The binder covers a surface of a bacterial DUF1330 domain protein made up of a helix, neighbouring strands and a loop. It is a nanobody, and both chains are numbered sequentially, without an antibody numbering scheme.

Target: MKKCFIGAIAAMSLVFSAMGHAQEIQPRGYMIANYDIKDQAGFQKYMDAAGSLAPKYNGTVTVFNLNAIAVEGHPKSVMAIAEFPSLADAQRFYNSPEYTAAKKFRIASTEGSVILTEGFVPPKQ

Starting binder: QVQLVESGGGLVQAEGSLRLSCLVSGDVDGIYILGWYRQAPGKQREFVARIITGRFIQYADSVRGRFTISKDNSKKTLYLQMGSLQPEDTAVYYCRLDSKDTYWGQGTQVTVSS

This is the structural model for those sequences.
């Protein structure tokens, strides 16, 4: 019984060799925020509570700017991006008990948007 | 109203050490980012290190492990401890503060002789 499953997995990998490598290459997940700070003291509480949480979920803050350059439209002034190994990891961070408590300070002290999204996997050259 | 005054630059031999200071005067409400940038002759100004409200520290790859950024809140002073200095570290070093606006100091010269 075990022998047939091993052979099927190997054959599937050979038939779908490009797909087999795709199983190891996953799109990353992103938390992308654009907001204005309306209450500086409240926002400081958010930074104190949330500032070290992303690494605990294998996340990295790759963008945090307080005066992002608005080139088109009417974006808010703060741009923040955190990158995670997957969208599921970004969701796990956002829904974590620690971030759930911390985000209340951000929500109360800012106006704008926060999204979670999956990134692209760039083609191999 | 925010002013940044750098000090502590000078001439130092390769492998030497130097500590830069940046005195922050004036009031800055809310969160802000403090950092160091540098500009070598004939080059564009480049990022060296920054600290966000005392919690997040980032370094340029070229200085990681050799430089240490820190802040003394009681003295309102940002520091850059530079170790294992090389001739390529020769530059004018600028203190920068980001809030709703960006502020720069006038810079302090660091010269590393071979």
């Amino acid at each position: 019984m075990k022998k047939c499953f091993i052979g099927a997995i190997a054959a599937m990998s050979l038939v779908f060799s490009a797909m087999g490598h795709a199983q190891e290459i996953q799109p990353r997940g992103y938390m992308i925020a654009n907001y204005d700070i309306k209450d500086q003291a409240g926002f400081q509480k958010y930074m104190d509570a949330a500032g070290s949480l992303a690494p605990k979920y294998n996340g990295t803050v790759t963008v945090f700017n307080l005066n992002a350059i608005a080139v088109e439209g009417h974006p808010k002034s703060v741009m923040a991006i955190a990158e995670f190994p997957s969208l599921a990891d970004a969701q796990r961070f956002y829904n974590s008990p620690e971030y759930t408590a911390a985000k209340k300070f951000r929500i109360a002290s800012t106006e704008g948007s926060v999204i979670l999204t999956e990134g692209f996997v760039p083609p191999k050259q | 109203q925010v002013q940044l005054v750098e000090s502590g630059g000078g001439l130092v031999q390769a492998e030497g050490s130097l500590r830069l200071s940046c005195l922050v005067s004036g009031d800055v409400d809310g969160i802000y980012i403090l950092g160091w940038y540098r500009q070598a002759p004939g080059k564009q100004r480049e990022f060296v290190a920054r600290i966000i409200t005392g919690r997040f520290i980032q370094y340029a790859d070229s200085v990681r492990g050799r430089f240490t950024i820190s802040k003394d809140n009681s003295k309102k002073t940002l520091y850059l401890q530079m170790g294992s200095l090389q001739p390529e570290d020769t530059a004018v070093y600028y203190c920068r503060l980001d809030s709703k606006d960006t502020y720069w100091g006038q810079g302090t010269q660091v010269t590393v002789s071979s």

All structures are computed, and each change's effect is inferred from the modelled interface rather than measured. At the start, binder I31 in CDR1 rests against target F43, Q44 and L66 and makes a backbone hydrogen bond to target Q40. Binder I33 lies on target F64 and L66. In CDR2, binder I52 meets target F64 and binder R55 meets target D48, while binder T102 in CDR3 hydrogen-bonds to target N67. Each candidate alters the binder and is compared with the current lead, initially this sequence.

The first candidate, G30L, Y32V and S99T, is classed as strongly affinity-enhancing in the prediction. Where glycine only grazed target Q40, leucine lies against it and makes a backbone hydrogen bond. T99 gains a backbone hydrogen bond to target N67, while position 32 stays marginal to target L66. Binder D29 and I31 also settle against target Q40, and binder T53 against target F64, while binder R55 trades packing for a salt bridge with target D48. Better seating of CDR1 and CDR3 may explain the gain, though no change is isolated. This becomes the current lead.

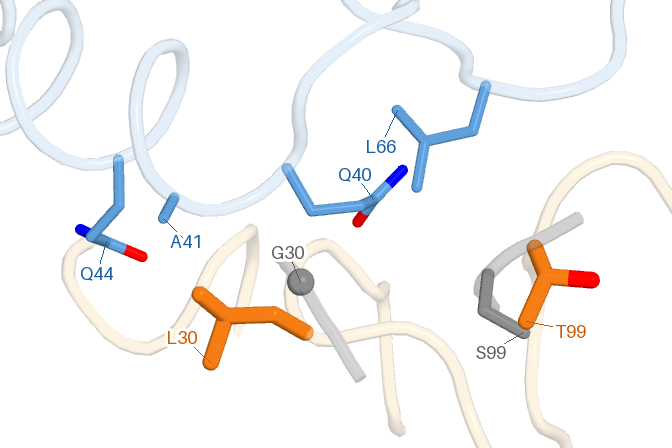
G30L and S99T near target Q40, A41, Q44 and L66, with old side chains gray, new ones orange and target residues blue. Only one of the repeated predictions is pictured each time, with dashes for its possible hydrogen bonds; only those that persist from model to model count as bonds in the text.

The I31T, I33T and T99R variant probably binds far less strongly, and has no reliable pose. In the lead, the isoleucines cover target I37, F43 and L66. Smaller, polar threonines would plausibly cover these greasy side chains poorly.

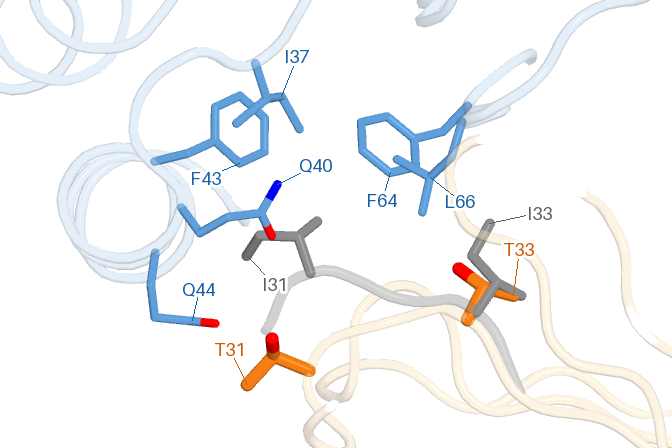
I31T and I33T overlaid on the lead's pose, near target I37, F43, F64 and L66.

The predicted outcome of I31Q, R55Y, F56T and D98M is a large loss of binding. The variant cannot be placed with confidence. It puts an amide in CDR1's hydrophobic contact, and removes the charge pairing with target D48, the ring against target G51 and the carboxylate bonding to target N67. Any of these could matter.

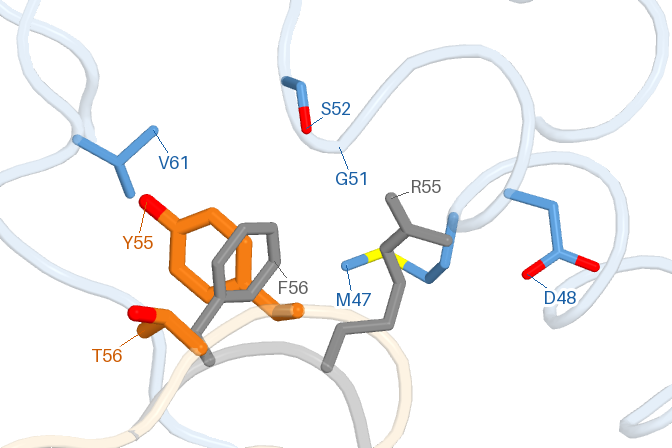
R55Y and F56T overlaid on the lead's pose, near target M47, D48 and G51.

Following D29T, I52M, R55L and F56S, modelled binding is greatly reduced. No dependable pose emerges, although I31 is retained. Leucine cannot form a salt bridge with target D48, and serine offers target G51 little surface, so CDR2 may matter in its own right.

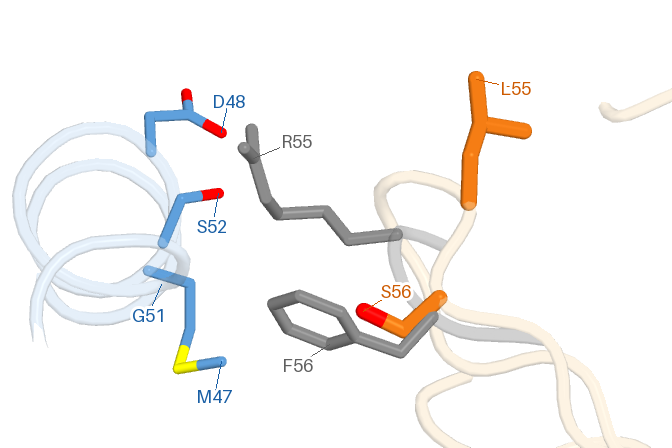
R55L and F56S overlaid on the lead's pose, near target M47, D48 and G51.

The D29P, R55K, I57A and D101Y variant is predicted to gain affinity. Lysine preserves the salt bridge to target D48, and Y101 keeps the backbone hydrogen bond to target N67. P29 draws back from target Q40, and position 57 has no steady contact either way. Binder T53 leaves target F64, and binder D98 loses its hold on target N67. These contacts do not explain the gain. All four changes carry forward into the current lead, where binder T53 and F56 lie against target M47.

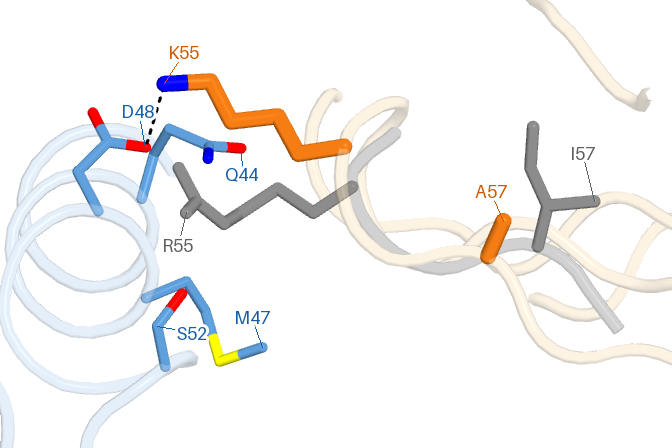
R55K and I57A near target Q44, M47, D48 and S52.

The candidate with I31M, F56L and Y101H is classed as strongly affinity-reducing in the model. Isoleucine nestled among target I37, Q40, F43, Q44 and L66, but methionine only brushes Q44. L56 leaves target M47 and G51 for V61, and H101 loses the bond to target N67. Binder L30's hydrogen bond and K55's salt bridge also go, suggesting that the whole binder has shifted.

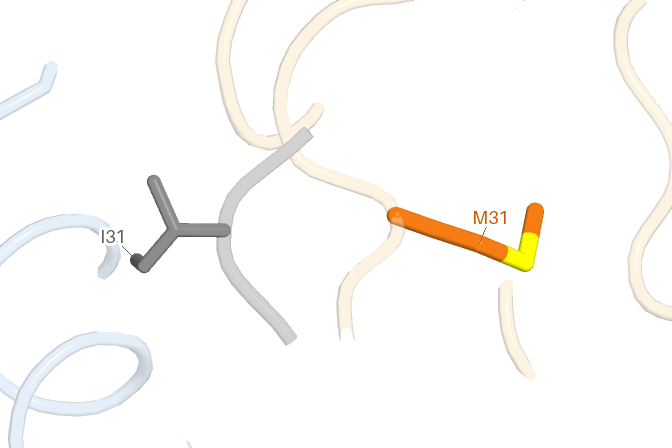
I31M with the old binder overlaid on the new pose, and no target residue close enough to draw.

The P29V, Q58R and T102D variant probably binds much more weakly, and its placement is uncertain. Binder P29 and Q58 were peripheral, whereas T102 hydrogen-bonded to target N67. Replacing that hydroxyl with a carboxylate is one possible cause, as is losing proline's restraint on CDR1.

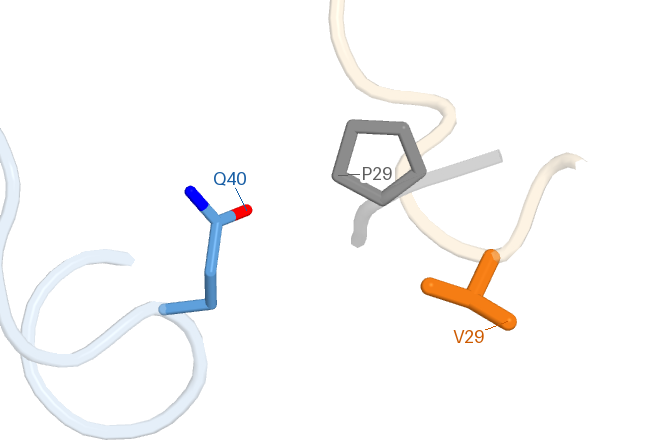
P29V overlaid on the lead's pose, near target Q40.

The expected outcome of I31Y, T99G and Y101F is a large loss of binding. No convincing pose is found. Tyrosine may be too bulky for the isoleucine's site beside target F43, and glycine could loosen the CDR3 backbone that bonds to target N67.

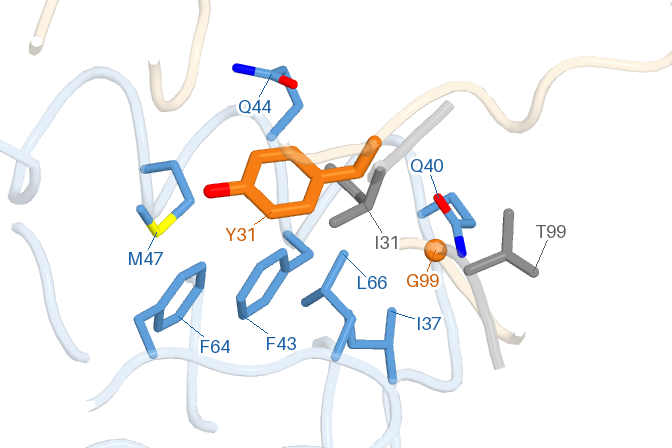
I31Y and T99G, with target I37, F43, M47, F64 and L66.

With L30R, V32I, F56I and K100E, predicted binding falls sharply. R30 keeps leucine's contacts and adds target Q44, while positions 32 and 100 remain at the fringe. I56 still meets target G51 but loses M47. A broad ring may span that stretch of helix better than a branched chain, though the charge changes could also contribute.

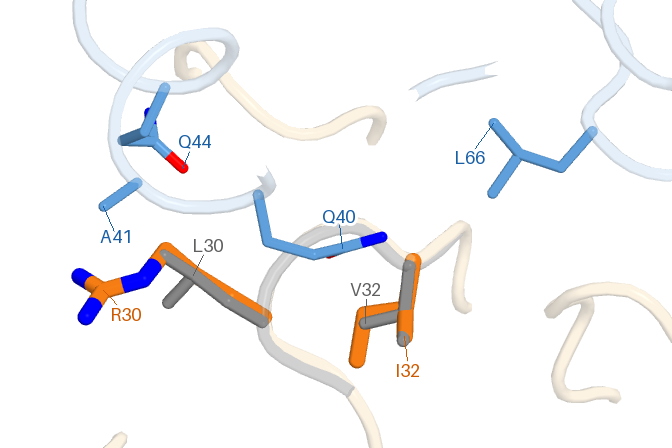
L30R and V32I near target Q40, A41, Q44 and L66.

The I52L, K100S and Y101L variant loses affinity in the prediction, plainly but not drastically. L52 keeps target F64 and adds M47, S100 stays peripheral, and L101 preserves the backbone bond to target N67. The contacts leave the loss unexplained.

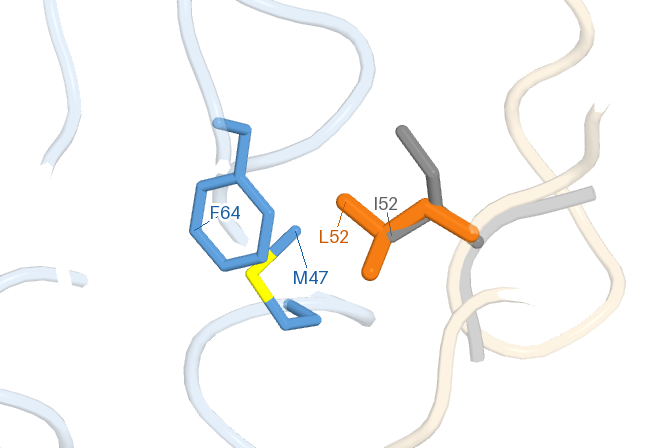
I52L near target M47 and F64.

For L30Y, I31Q, F56T and T102Y, the computed classification is strongly affinity-reducing. No pose is trustworthy. The changes touch all three binder loops, making the contacts with target F43 and M47 polar and placing a large ring where threonine bonded to target N67. Their effects cannot be separated.

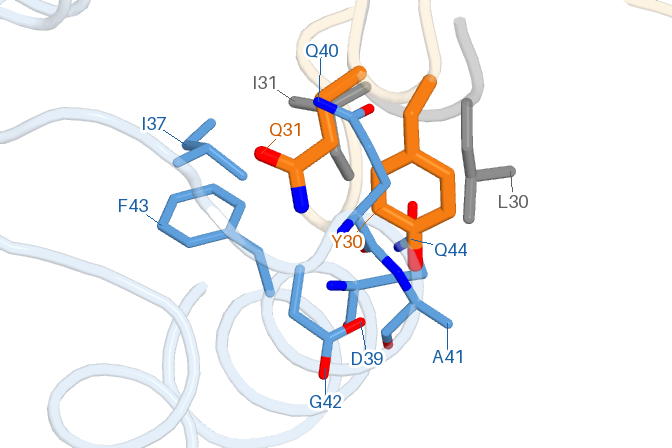
I31Q and L30Y overlaid on the lead's pose, near target I37, Q40, A41 and F43.

The L30I, V32A and I33L variant probably binds far less strongly. I30 retains its contacts and adds target Q44, A32 remains marginal, and L33 still covers target F64 and L66. The visible loss is in CDR2, where binder F56 parts from target M47. Even conservative CDR1 changes may alter how the neighbouring loop sits.

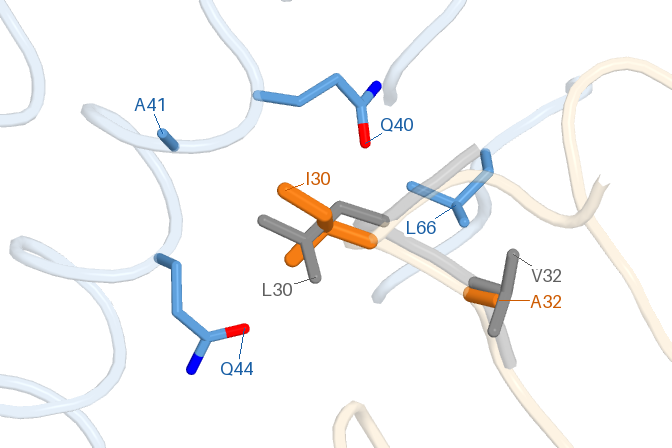
L30I and V32A near target Q40, A41, Q44 and L66.

The modelled outcome of L30F, I31L and F56L is a large drop in binding. F30 adds target Q44. L31 keeps the bond to target Q40 and contact with F43 and L66, but no longer packs against I37, Q40 or Q44. L56 again moves to target V61, whose backbone now bonds to binder Q58. Shape, as well as hydrophobicity, seems to count at binder 31 and 56.

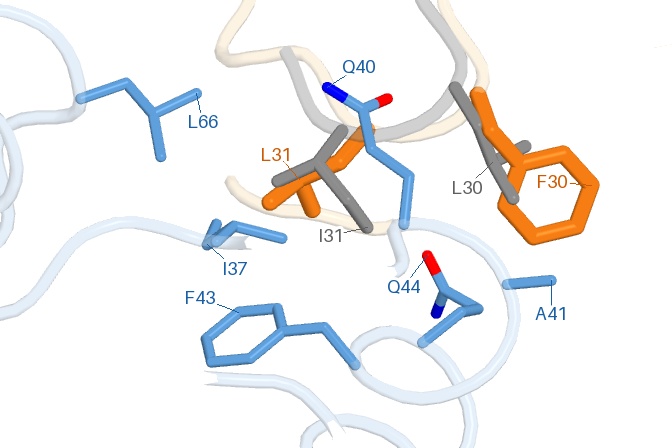
I31L and L30F near target I37, Q40, F43, Q44 and L66.

Following L30V, F56M and D98N, expected binding is much reduced. The shorter V30 keeps its backbone bond but stops packing against target Q40 and A41, and M56 finds no steady partner. N98 gains a hydrogen bond to target N67 as binder T99 loses one. Thinner coverage of the helix is a plausible cause.

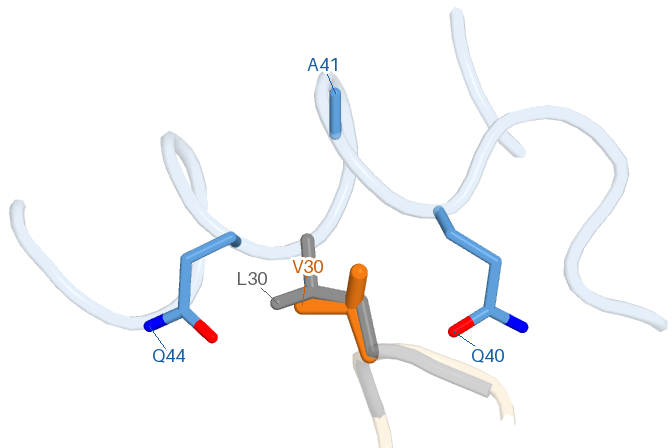
L30V near target Q40, A41 and Q44.

The L30I, I31S, V32L and T53I variant is predicted to lose much of its affinity, and has no settled pose. Serine would leave the hydrophobic site around target I37 and F43 largely empty. Binder T53's fit against target M47 may also be disturbed.

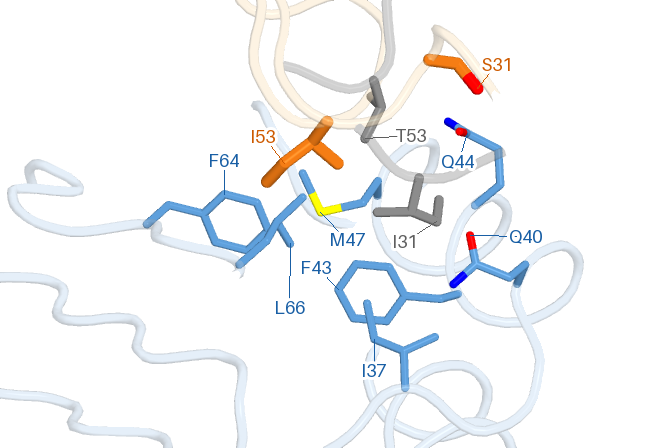
I31S and T53I overlaid on the lead's pose, near target I37, F43, M47 and L66.

The combination D98N, T99R and T102V is classed as strongly affinity-reducing in the prediction. N98 gains a bond to target N67, and R99 keeps its backbone bond while reaching target L66. However, valine lacks threonine's hydroxyl and loses its bond to target N67, as does binder Y101. With every change in CDR3, that loop's hydrogen-bond arrangement appears important.

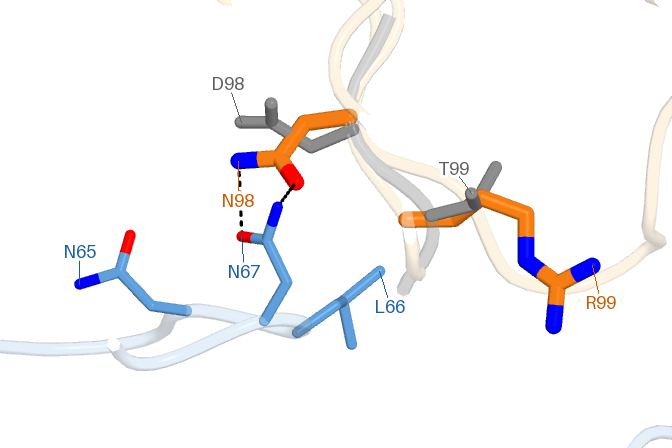
T99R and D98N near target N65, L66 and N67.

The L30Y, T53V, F56L and T99G variant probably binds much less strongly. Y30 stays against target Q40 and A41 but loses its backbone bond. V53 and G99 keep their predecessors' contacts. L56 once more shifts to target V61, with binder Q58 bonding there, while binder K55's salt bridge and Y101's hydrogen bond disappear. Contact with target V61 seems a poor exchange for the helix.

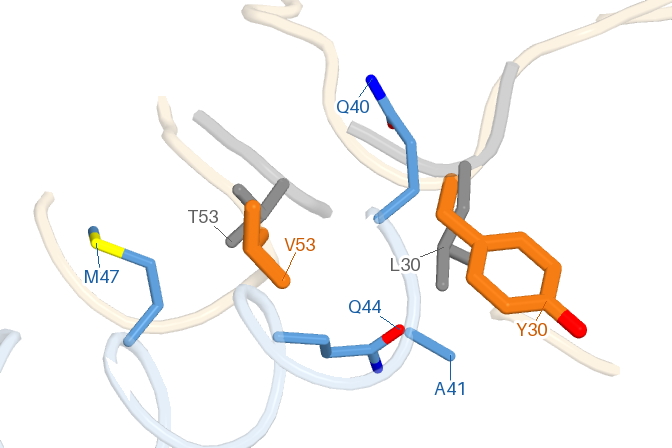
L30Y and T53V near target Q40, A41, Q44 and M47.

The predicted outcome of L30A, I31F and V32R is a large loss of binding. A30 gives up target A41 and the bond to Q40, while R32 stays marginal. F31 reaches target M47 and F64 but leaves I37, and binder F56 slips off target M47 and meets S52. The new ring may crowd CDR2 out of position.

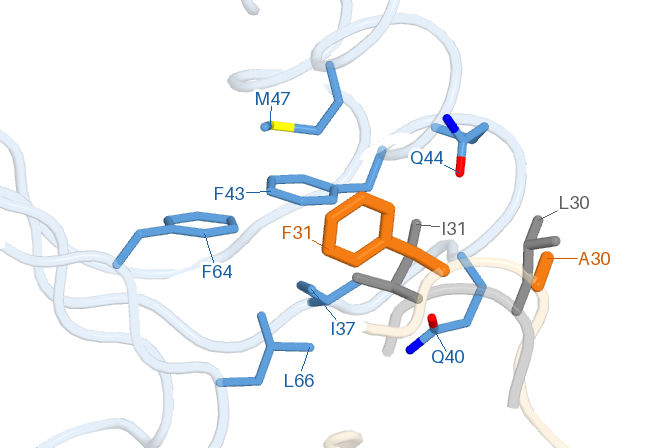
I31F and L30A near target I37, Q40, F43, M47 and F64.

After V32Y, I33V, K55H and D98W, modelled binding is greatly reduced. The binder has no reliable placement. Histidine, shorter than lysine and mostly neutral, is a poor partner for target D48, and valine offers less cover for target F64 and L66. The added rings at binder 32 and 98 may also interfere.

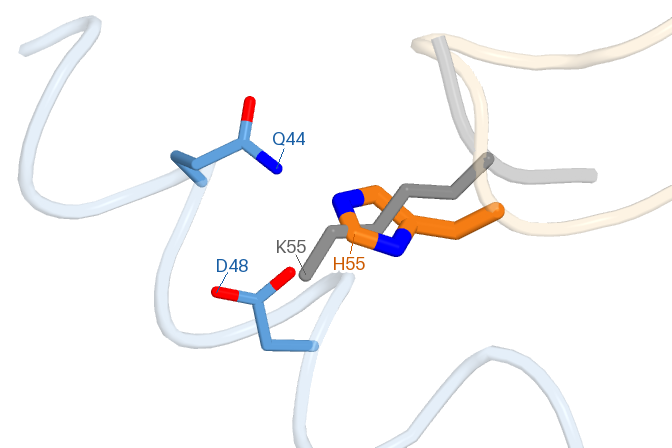
K55H overlaid on the lead's pose, near target Q44 and D48.

The best design overall is the fifth candidate, carrying D29P, G30L, Y32V, R55K, I57A, S99T and D101Y. It is predicted to bind far better than the starting binder, with moderate confidence in its interface.

Final binder: QVQLVESGGGLVQAEGSLRLSCLVSGDVPLIVILGWYRQAPGKQREFVARIITGKFAQYADSVRGRFTISKDNSKKTLYLQMGSLQPEDTAVYYCRLDTKYTYWGQGTQVTVSS

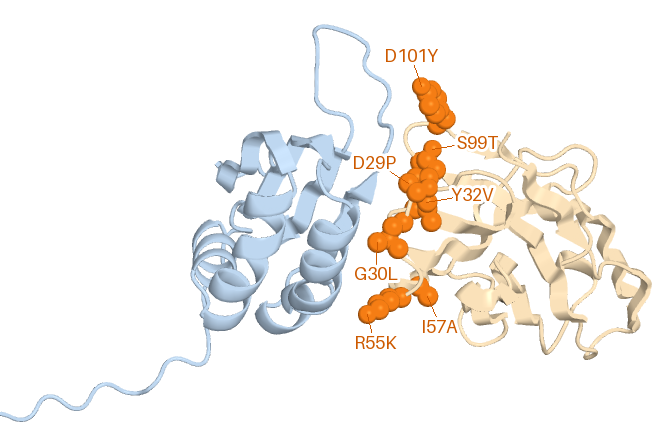
The final complex, with the target pale blue, the binder pale orange and side chains that differ from the start as orange spheres.

The predictions favor a closely fitted hydrophobic core, though every candidate combines changes, so each positional preference is an inference. In CDR1, they favor isoleucine at binder 31 against target I37, F43 and L66, isoleucine at binder 33 over target F64 and L66, and leucine at binder 30 beside target Q40 and A41. In CDR2, they favor binder I52 on target F64, binder T53 and the F56 ring on target M47, and lysine or arginine at binder 55 facing target D48. In CDR3, they favor hydrogen bonds to target N67 from binder T102 and the backbones of binder 99 and 101. They disfavor polar, aromatic or differently shaped replacements for binder I31, losing the ring at 56 or the positive charge at 55, and trading these established contacts for new ones at the edge.